The target was an F-box associated domain-containing protein from Caenorhabditis, possibly a single domain of it: MRLDTITLTEQDLIQFLHKWISNEAYHNLETLSIYTEHRINIDLIRQAIEFEEYDPSHPEKRPADYRIDQSYVSSTPITLYLNQDFVEIKRITDGKRAFLALGPFDFDLLVHKD

The starting design was a 70-residue minibinder: HRRSRISLRKAETVLEAFLKEPGQDPDEILEKMKDFFQELAEKAENEEELEELRRFKSQTLVQFIRSFNQ

A model of the two together, with the target as the first chain:
């Protein structure tokens, strides 16, 4: 049986992000991390969404770190630092914040916990 | 020789069933997938098996995203 390789595309990520931003789907999402073997063009994704860059002159505007208590593939908590690799997006229906890291081979979305 | 405790073929069958459930609520499917991946991670015996699982998880999440984009 021949199986076609499923390759993550920029449009897949853009549509996913738009659905979260519009609150059309993923209402209870806490974290999502995807590793890809194929390089993605992160500039296309950045052009398709509104976001706020990290402002190092005002570090108080976001949490310094993010704790993942239960990852999909680890039983121990993980702490990520919300540095300049993360941009901030907001869900338009309620202003829920999320921190997004886009690399050419990985994608992390961390929904803010109040 | 000991074989991996993780059977990705069996896991793939379980996840395909999750994706085909009637009344596909993406939040509910994600929660079921999260629980299932956590169970698989608890069975992993070394870093090589965890890396296999990370790739499998990412592939499954891509399939999930595409199914709800269509």
């Amino acid at each position: 049986m021949r199986l076609d390789t499923i390759t993550l595309t920029e449009q897949d990520l853009i549509q996913f992000l738009h659905k979260w931003i519009s609150n059309e789907a993923y209402h209870n999402l806490e974290t999502l991390s995807i590793y890809t073997e194929h390089r993605i063009n992160i500039d296309l994704i950045r052009q398709a969404i509104e976001f706020e860059e990290y402002d190092p002159s005002h570090p108080e505007k976001r949490p310094a770190d993010y704790r993942i208590d239960q990852s999909y593939v680890s039983s121990t908590p993980i702490t990520l630092y919300l540095n300049q690799d993360f941009v901030e997006i907001k869900r338009i229906t309620d202003g829920k914040r999320a921190f997004l890291a886009l690399g050419p081979f990985d994608f992390d979305l961390l929904v803010h916990k109040d | 020789h000991r074989r991996s405790r993780i059977s990705l073929r069996k896991a793939e069958t379980v996840l395909e069933a999750f994706l085909k459930e009637p009344g596909q609520d993406p939040d509910e499917i994600l929660e079921k997938m999260k629980d299932f991946f956590q169970e698989l991670a608890e069975k992993a015996e070394n870093e090589e098996e965890l890396e296999e699982l990370r790739r499998f998880k990412s592939q499954t999440l891509v399939q999930f995203i595409r199914s709800f984009n269509q």

The binder met the target through its second and third helices. Helix 2 lay against two target loops, one carrying Tyr26 and His27, the other Tyr72 and Val73. Helix 3 crossed the target's strand from Leu32 to Tyr35, passed Ile6 and Leu8, and ended at a target helix bearing Asp12, Gln15, Phe16 and Lys19. All structures and changes in binding described here came from computation, not experiment.

The first variant combined Q38G, L53F, K57T and T60A, and computed binding went down. In helix 3, Leu53 had rested on the target's Val73, but phenylalanine found no lasting partner. Thr57 lost the lysine's hydrogen bond to the backbone of target Ser33 and its contact with Val73. Positions 38 and 60 made only glancing contact. A looser hold on the Val73 loop may explain the drop.

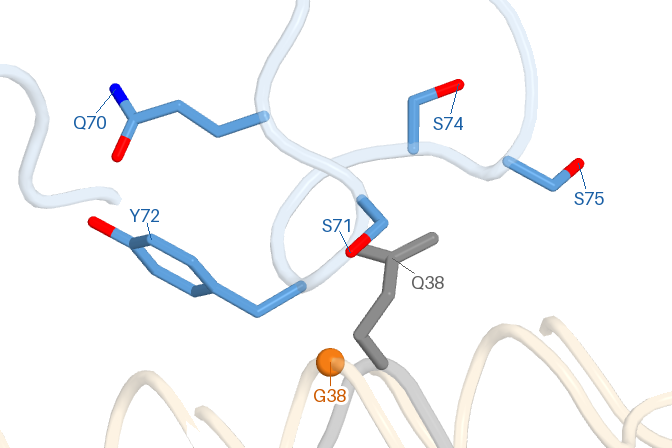
Q38G beside target Gln70, Ser71, Tyr72 and Ser74, with the old side chain gray, the new one orange and target residues blue, as in all close-ups. Throughout, dashed lines are the polar contacts of just the one model drawn; only those that persist from model to model count as bonds in the text.

With A41R, L53Y and F68H, computed binding also fell. Arg41 in helix 2 leaned on the target's Tyr72, and Tyr53 hydrogen-bonded to that residue's backbone, but both gave up Val73. His68 kept the backbone hydrogen bond to target Lys19. Contacts were mostly exchanged, leaving the decline without a clear cause.

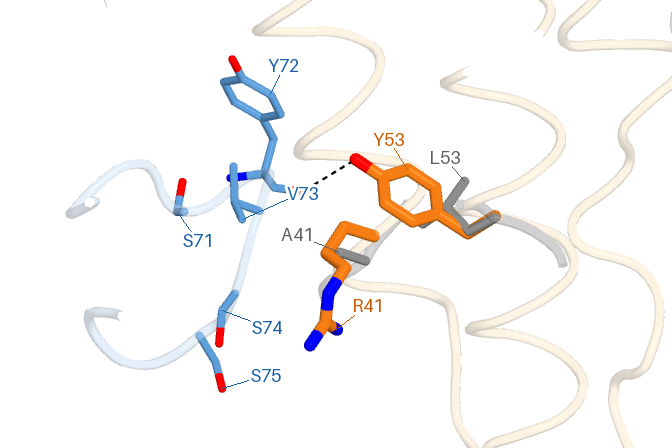
A41R and L53Y near target Ser71, Tyr72, Val73 and Ser74.

Q38G, Q63A and F68H left computed binding about level. Gln38 in helix 2 had only skimmed the target, so glycine had little to lose. In helix 3, Ala63 touched target Met1 where glutamine had touched Ile6, and His68 again held Lys19 through its backbone. The starting sequence remained the working design.

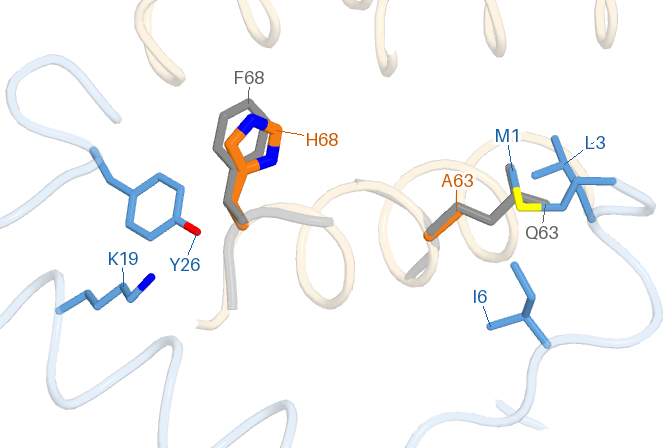
F68H and Q63A with target Met1, Ile6, Lys19 and Tyr26.

L30F, S58T and V62L sent computed binding sharply down. The variant could not be placed reliably on the target, so its contacts were unknown. Binder Leu30 had rested on target Tyr26, Ser58 on Ile34 and Tyr35, and Val62 on Ile6 and Leu8. Each replacement was larger, which suggests crowding at one or more of these sites.

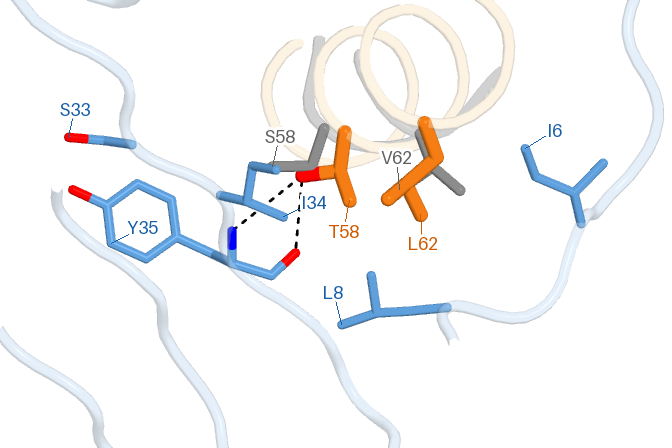
V62L and S58T with target Ile6, Leu8, Ile34 and Tyr35.

Computed binding dropped steeply with K57H, R66H and F68K, all in helix 3, and again no dependable complex emerged. Arg66 had formed a salt bridge with the target's Asp12, which a shorter, mostly neutral histidine would struggle to keep. Lys68 also risked bringing positive charge close to target Lys19.

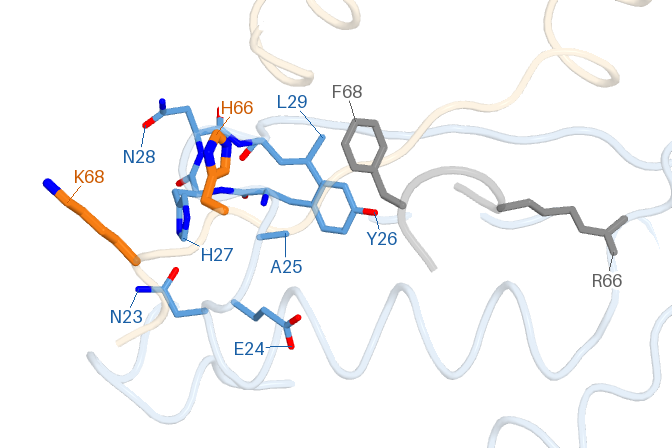
R66H and F68K, overlaid on the earlier design's pose, with target Ala25, Tyr26, His27 and Asn28.

The next variant carried D27S, S58H, Q63K and F64L, and computed binding went down. Ser27 in helix 2 kept the aspartate's hydrogen bonds to the backbone of target His27 and Asn28 and added Leu29. Helix 3 fared less well: His58 lost the serine's bond to the Tyr35 backbone, Lys63 left Ile6, and Leu64 left Tyr26. Those losses probably outweighed the extra loop contact.

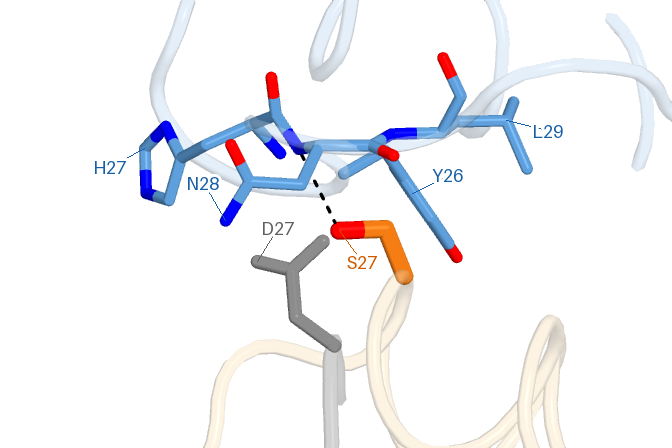
D27S against target Tyr26, His27, Asn28 and Leu29.

L15I, K34F, A41R and L53Y raised computed binding. In helix 2, Lys34 had touched only the target's Tyr72, whereas phenylalanine nestled among Leu29, Gln70 and Tyr72, a setting suited to a broad nonpolar ring. Tyr53 used its hydroxyl's ability to hydrogen-bond at the Tyr72 backbone, Arg41 lay against Ser74, and Ile15 in helix 1 stayed clear of the target. A41R and L53Y had already appeared in a losing variant, making Phe34 a plausible contributor, though it was not isolated. This became the working design, with all four mutations carried forward.

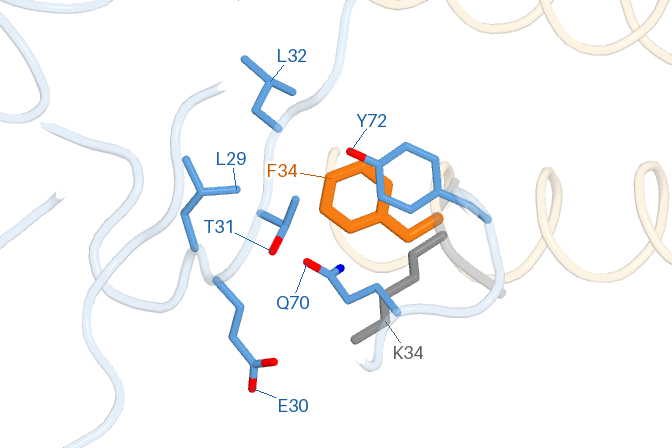
K34F among target Leu29, Leu32, Gln70 and Tyr72.

Adding L19M, Q38N, Q63P and R66L brought computed binding far down, with no trustworthy placement. Leucine could not reproduce Arg66's salt bridge to target Asp12, and proline at 63 may have distorted helix 3. Binder Gln38 had been hydrogen-bonding to target Ser71, while Leu19 had no regular partner.

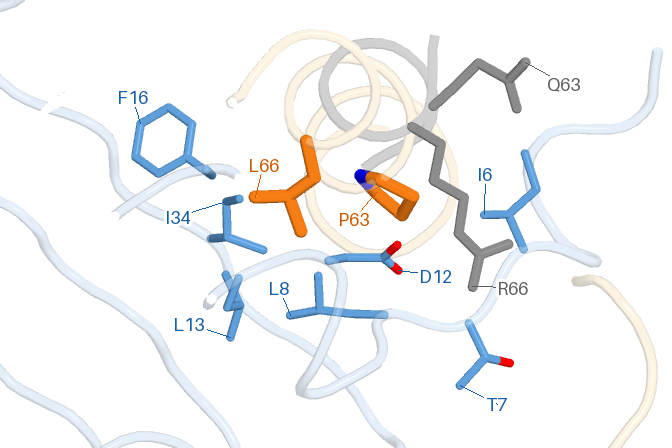
R66L and Q63P, overlaid on the earlier design's pose, with target Ile6, Thr7, Leu8 and Asp12.

D27N, R41M, I65L and N69Q likewise lowered computed binding greatly and left the pose uncertain. Three were chemically mild changes, but at well-connected positions. Binder Asp27 had bonded to the backbone of target Tyr26 and His27, Ile65 had covered Asp12 and Phe16, and Asn69 had bonded to Gln15. Small differences in charge, branching or length may matter there. Methionine also replaced the arginine beside target Ser74.

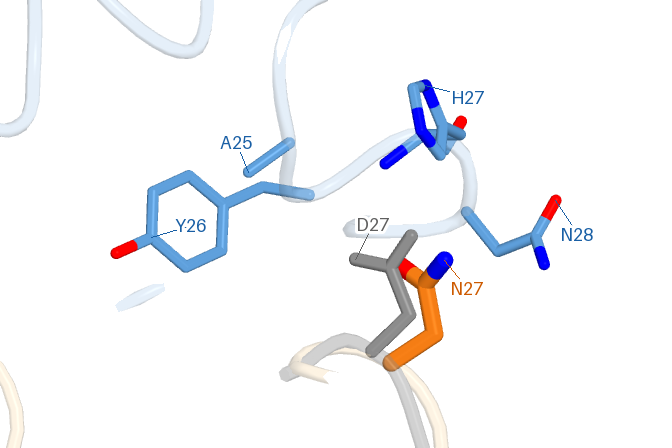
D27N, overlaid on the earlier design's pose, with target Ala25, Tyr26, His27 and Asn28.

For D27E, S58A and F68L, computed binding fell a long way, and the model settled on no convincing arrangement. Glutamate kept the charge at 27 but may have overshot the target loop. Ala58 lacked a hydroxyl to offer the backbone of target Tyr35, and Leu68 removed the ring near Lys19.

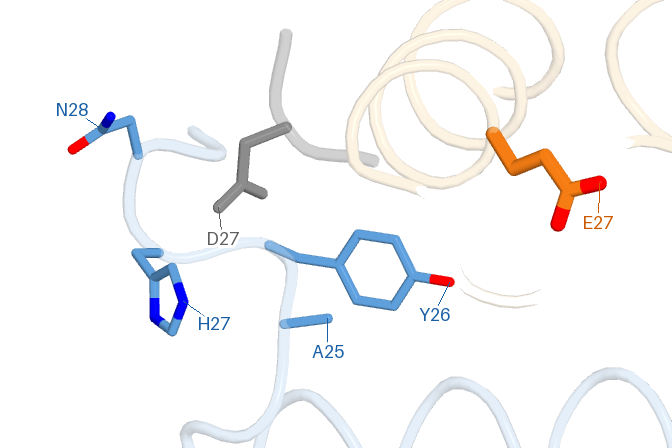
D27E, overlaid on the earlier design's pose, with target Tyr26, His27 and Asn28.

Computed binding went up with Q38G, L61I and Q63A. In helix 3, Ile61 sat on the target's Leu32 and Ile34 as leucine had, and Ala63 touched Met1 where glutamine had only grazed Ile6. Gly38 surrendered the hydrogen bond to Ser71, and some contact with Asp12 and Lys19 also disappeared. Q38G and Q63A had been part of a neutral variant earlier, so a better fit of isoleucine on the hydrophobic strand is possible, but the contacts did not explain the gain. All three mutations joined the working design.

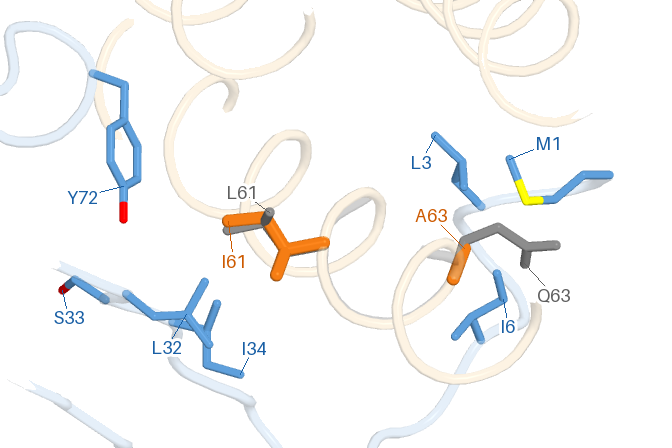
L61I and Q63A with target Met1, Ile6, Leu32 and Ile34.

D27L, E51F and Q59Y produced a large fall in computed binding, without a reliable pose. Leucine's side chain could not supply Asp27's hydrogen bonds to the target loop. The other mutations put bulky rings on helix 3, where Glu51 had merely brushed target Tyr35 and Gln59 had skirted Leu3, Asp4 and Ile6.

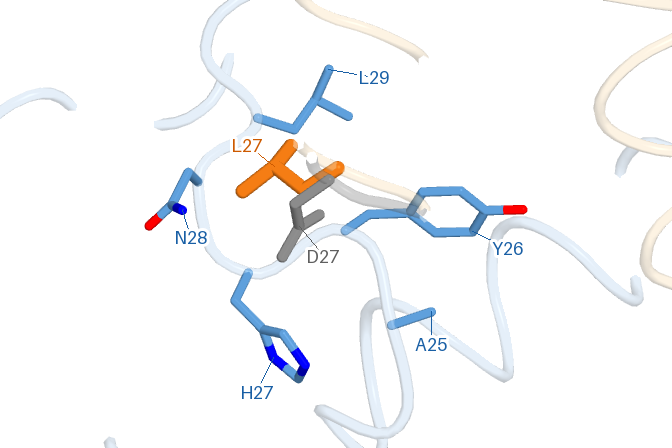
D27L, overlaid on the earlier design's pose, with target Tyr26, His27, Asn28 and Leu29.

With D27H, F34L, S58M and F68D, computed binding plunged and the binder's position was again unresolved. Histidine and methionine put bulk where Asp27 and Ser58 had bonded to the target backbone. The rings of Phe34, against target Leu29 and Tyr72, and Phe68, by now against Lys19, Ala25 and Tyr26, were both gone. Any of these could have been costly.

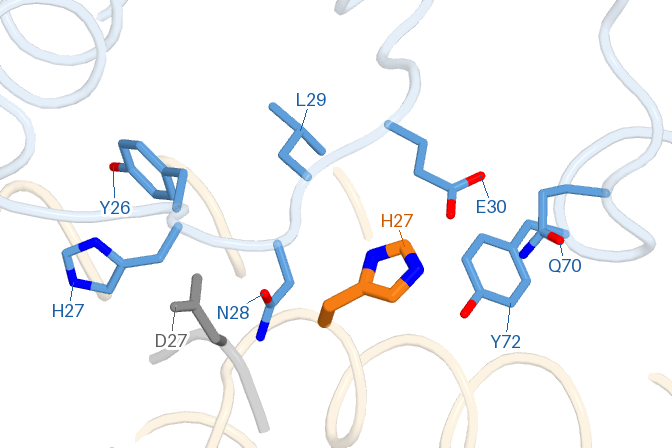
D27H with target Tyr26, His27, Asn28 and Leu29.

R9E, F34E and R41K drove computed binding well down. Glu34 lost the phenylalanine's contact with target Leu29 and only grazed Tyr72, consistent with a charged group being ill suited to that nonpolar spot. Lys41 slipped off Ser74, and binder Tyr53 and Lys57 lost their bonds to the target backbone. Position 9 in helix 1 made no stable contact as either residue.

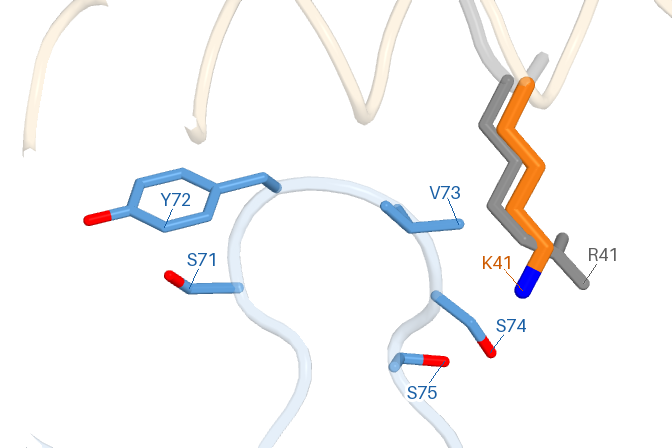
R41K near target Tyr72, Val73 and Ser74.

Computed binding went down heavily for G38F, Y53L and F64N, with no credible complex to inspect. Leu53 could not make the tyrosine's hydrogen bond to target Tyr72, and Asn64 removed a ring from beside Tyr26. Phe38 may also have crowded the loop at Ser71.

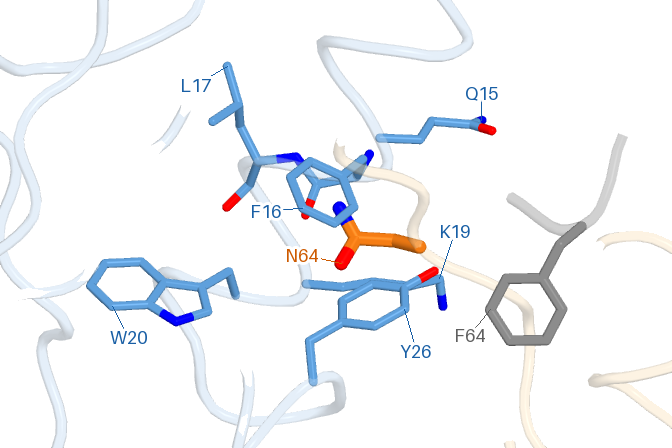
F64N, overlaid on the earlier design's pose, with target Phe16, Lys19 and Tyr26.

N46T, K57T and T60A moved computed binding up. Thr46, in a binder loop, stayed away from the target, and Ala60 grazed Leu3 as threonine had. Thr57 gave up the lysine's contacts with target Ser33 and Tyr72, and Arg41 left Ser74. Farther along helix 3, Ile65 and Arg66 closed on Asp12 again and Phe68 regained its backbone bond to Lys19, so the helix may have settled better. K57T and T60A had been in the first, weaker-ranked variant, suggesting that the surrounding mutations mattered. The working design took up all three.

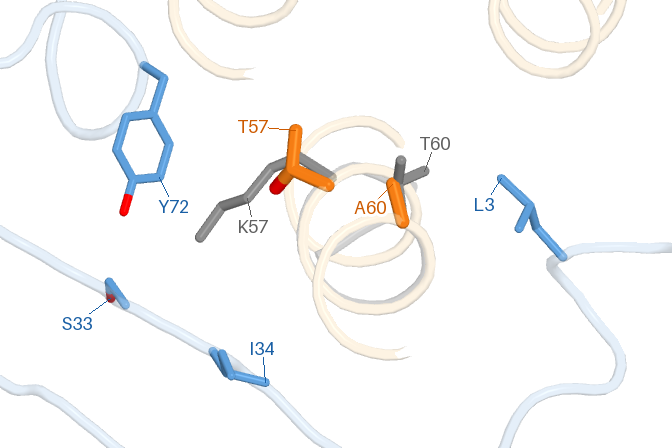
K57T and T60A with target Leu3, Ser33, Ile34 and Tyr72.

A60I, I65T and N69T pushed computed binding far down. Ile60 made firmer contact with the target's Leu3, but Thr65 kept only Phe16 and lost Asp12, while Thr69 touched Gln15 without the asparagine's hydrogen bond. The end of helix 3 seemed to need the larger hydrophobic side chain, the amide, or both.

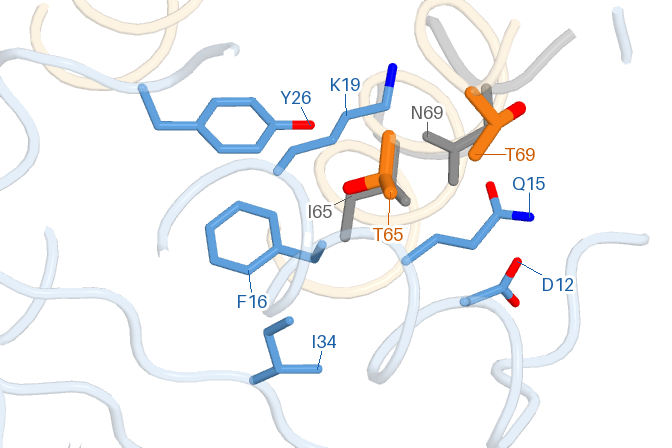
N69T and I65T with target Asp12, Gln15, Phe16 and Lys19.

The best design overall therefore carried L15I, K34F, Q38G, A41R, N46T, L53Y, K57T, T60A, L61I and Q63A. Its computed binding was far above that of the start, and its interface was predicted with confidence: HRRSRISLRKAETVIEAFLKEPGQDPDEILEKMFDFFGELREKAETEEELEEYRRFTSQAIVAFIRSFNQ

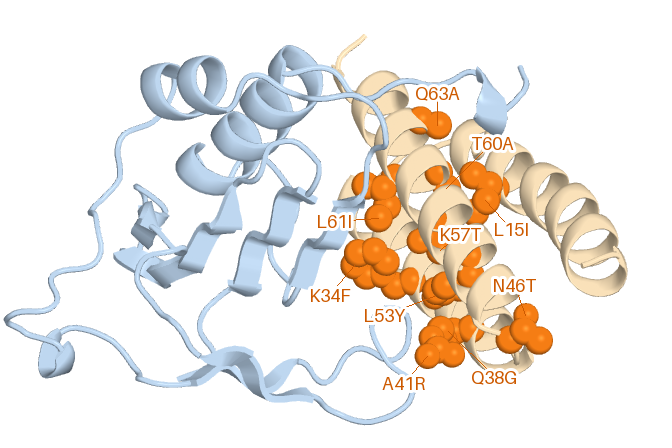
The whole final complex, with the target pale blue, the binder pale orange and side chains that differ from the start as orange spheres.

Because mutations always came in groups, the lessons for single positions are inferences. The predictions favored a hydrophobic core of contacts: binder Phe34 among target Leu29, Leu32, Gln70 and Tyr72, Ile61 on Leu32 and Ile34, Val62 on Ile6 and Leu8, Phe64 on Tyr26, and Ile65 on Phe16. Binder Phe37 and Tyr53 added rings against target Tyr72, with Tyr53 also bonding to its backbone.

Around that core, the predictions favored polar side chains of the right length: binder Asp27 at the backbone of target Tyr26 and His27, a small Ser58 at the Tyr35 backbone, Arg66 paired with Asp12, and Asn69 bonded to Gln15. Small residues were acceptable at binder positions 38, 57, 60 and 63. The predictions argued against charge at 34, extra bulk at 58 or 62, losing the ring at 64, and replacing Asp27, Ile65, Arg66 or Asn69, even with a close chemical relative.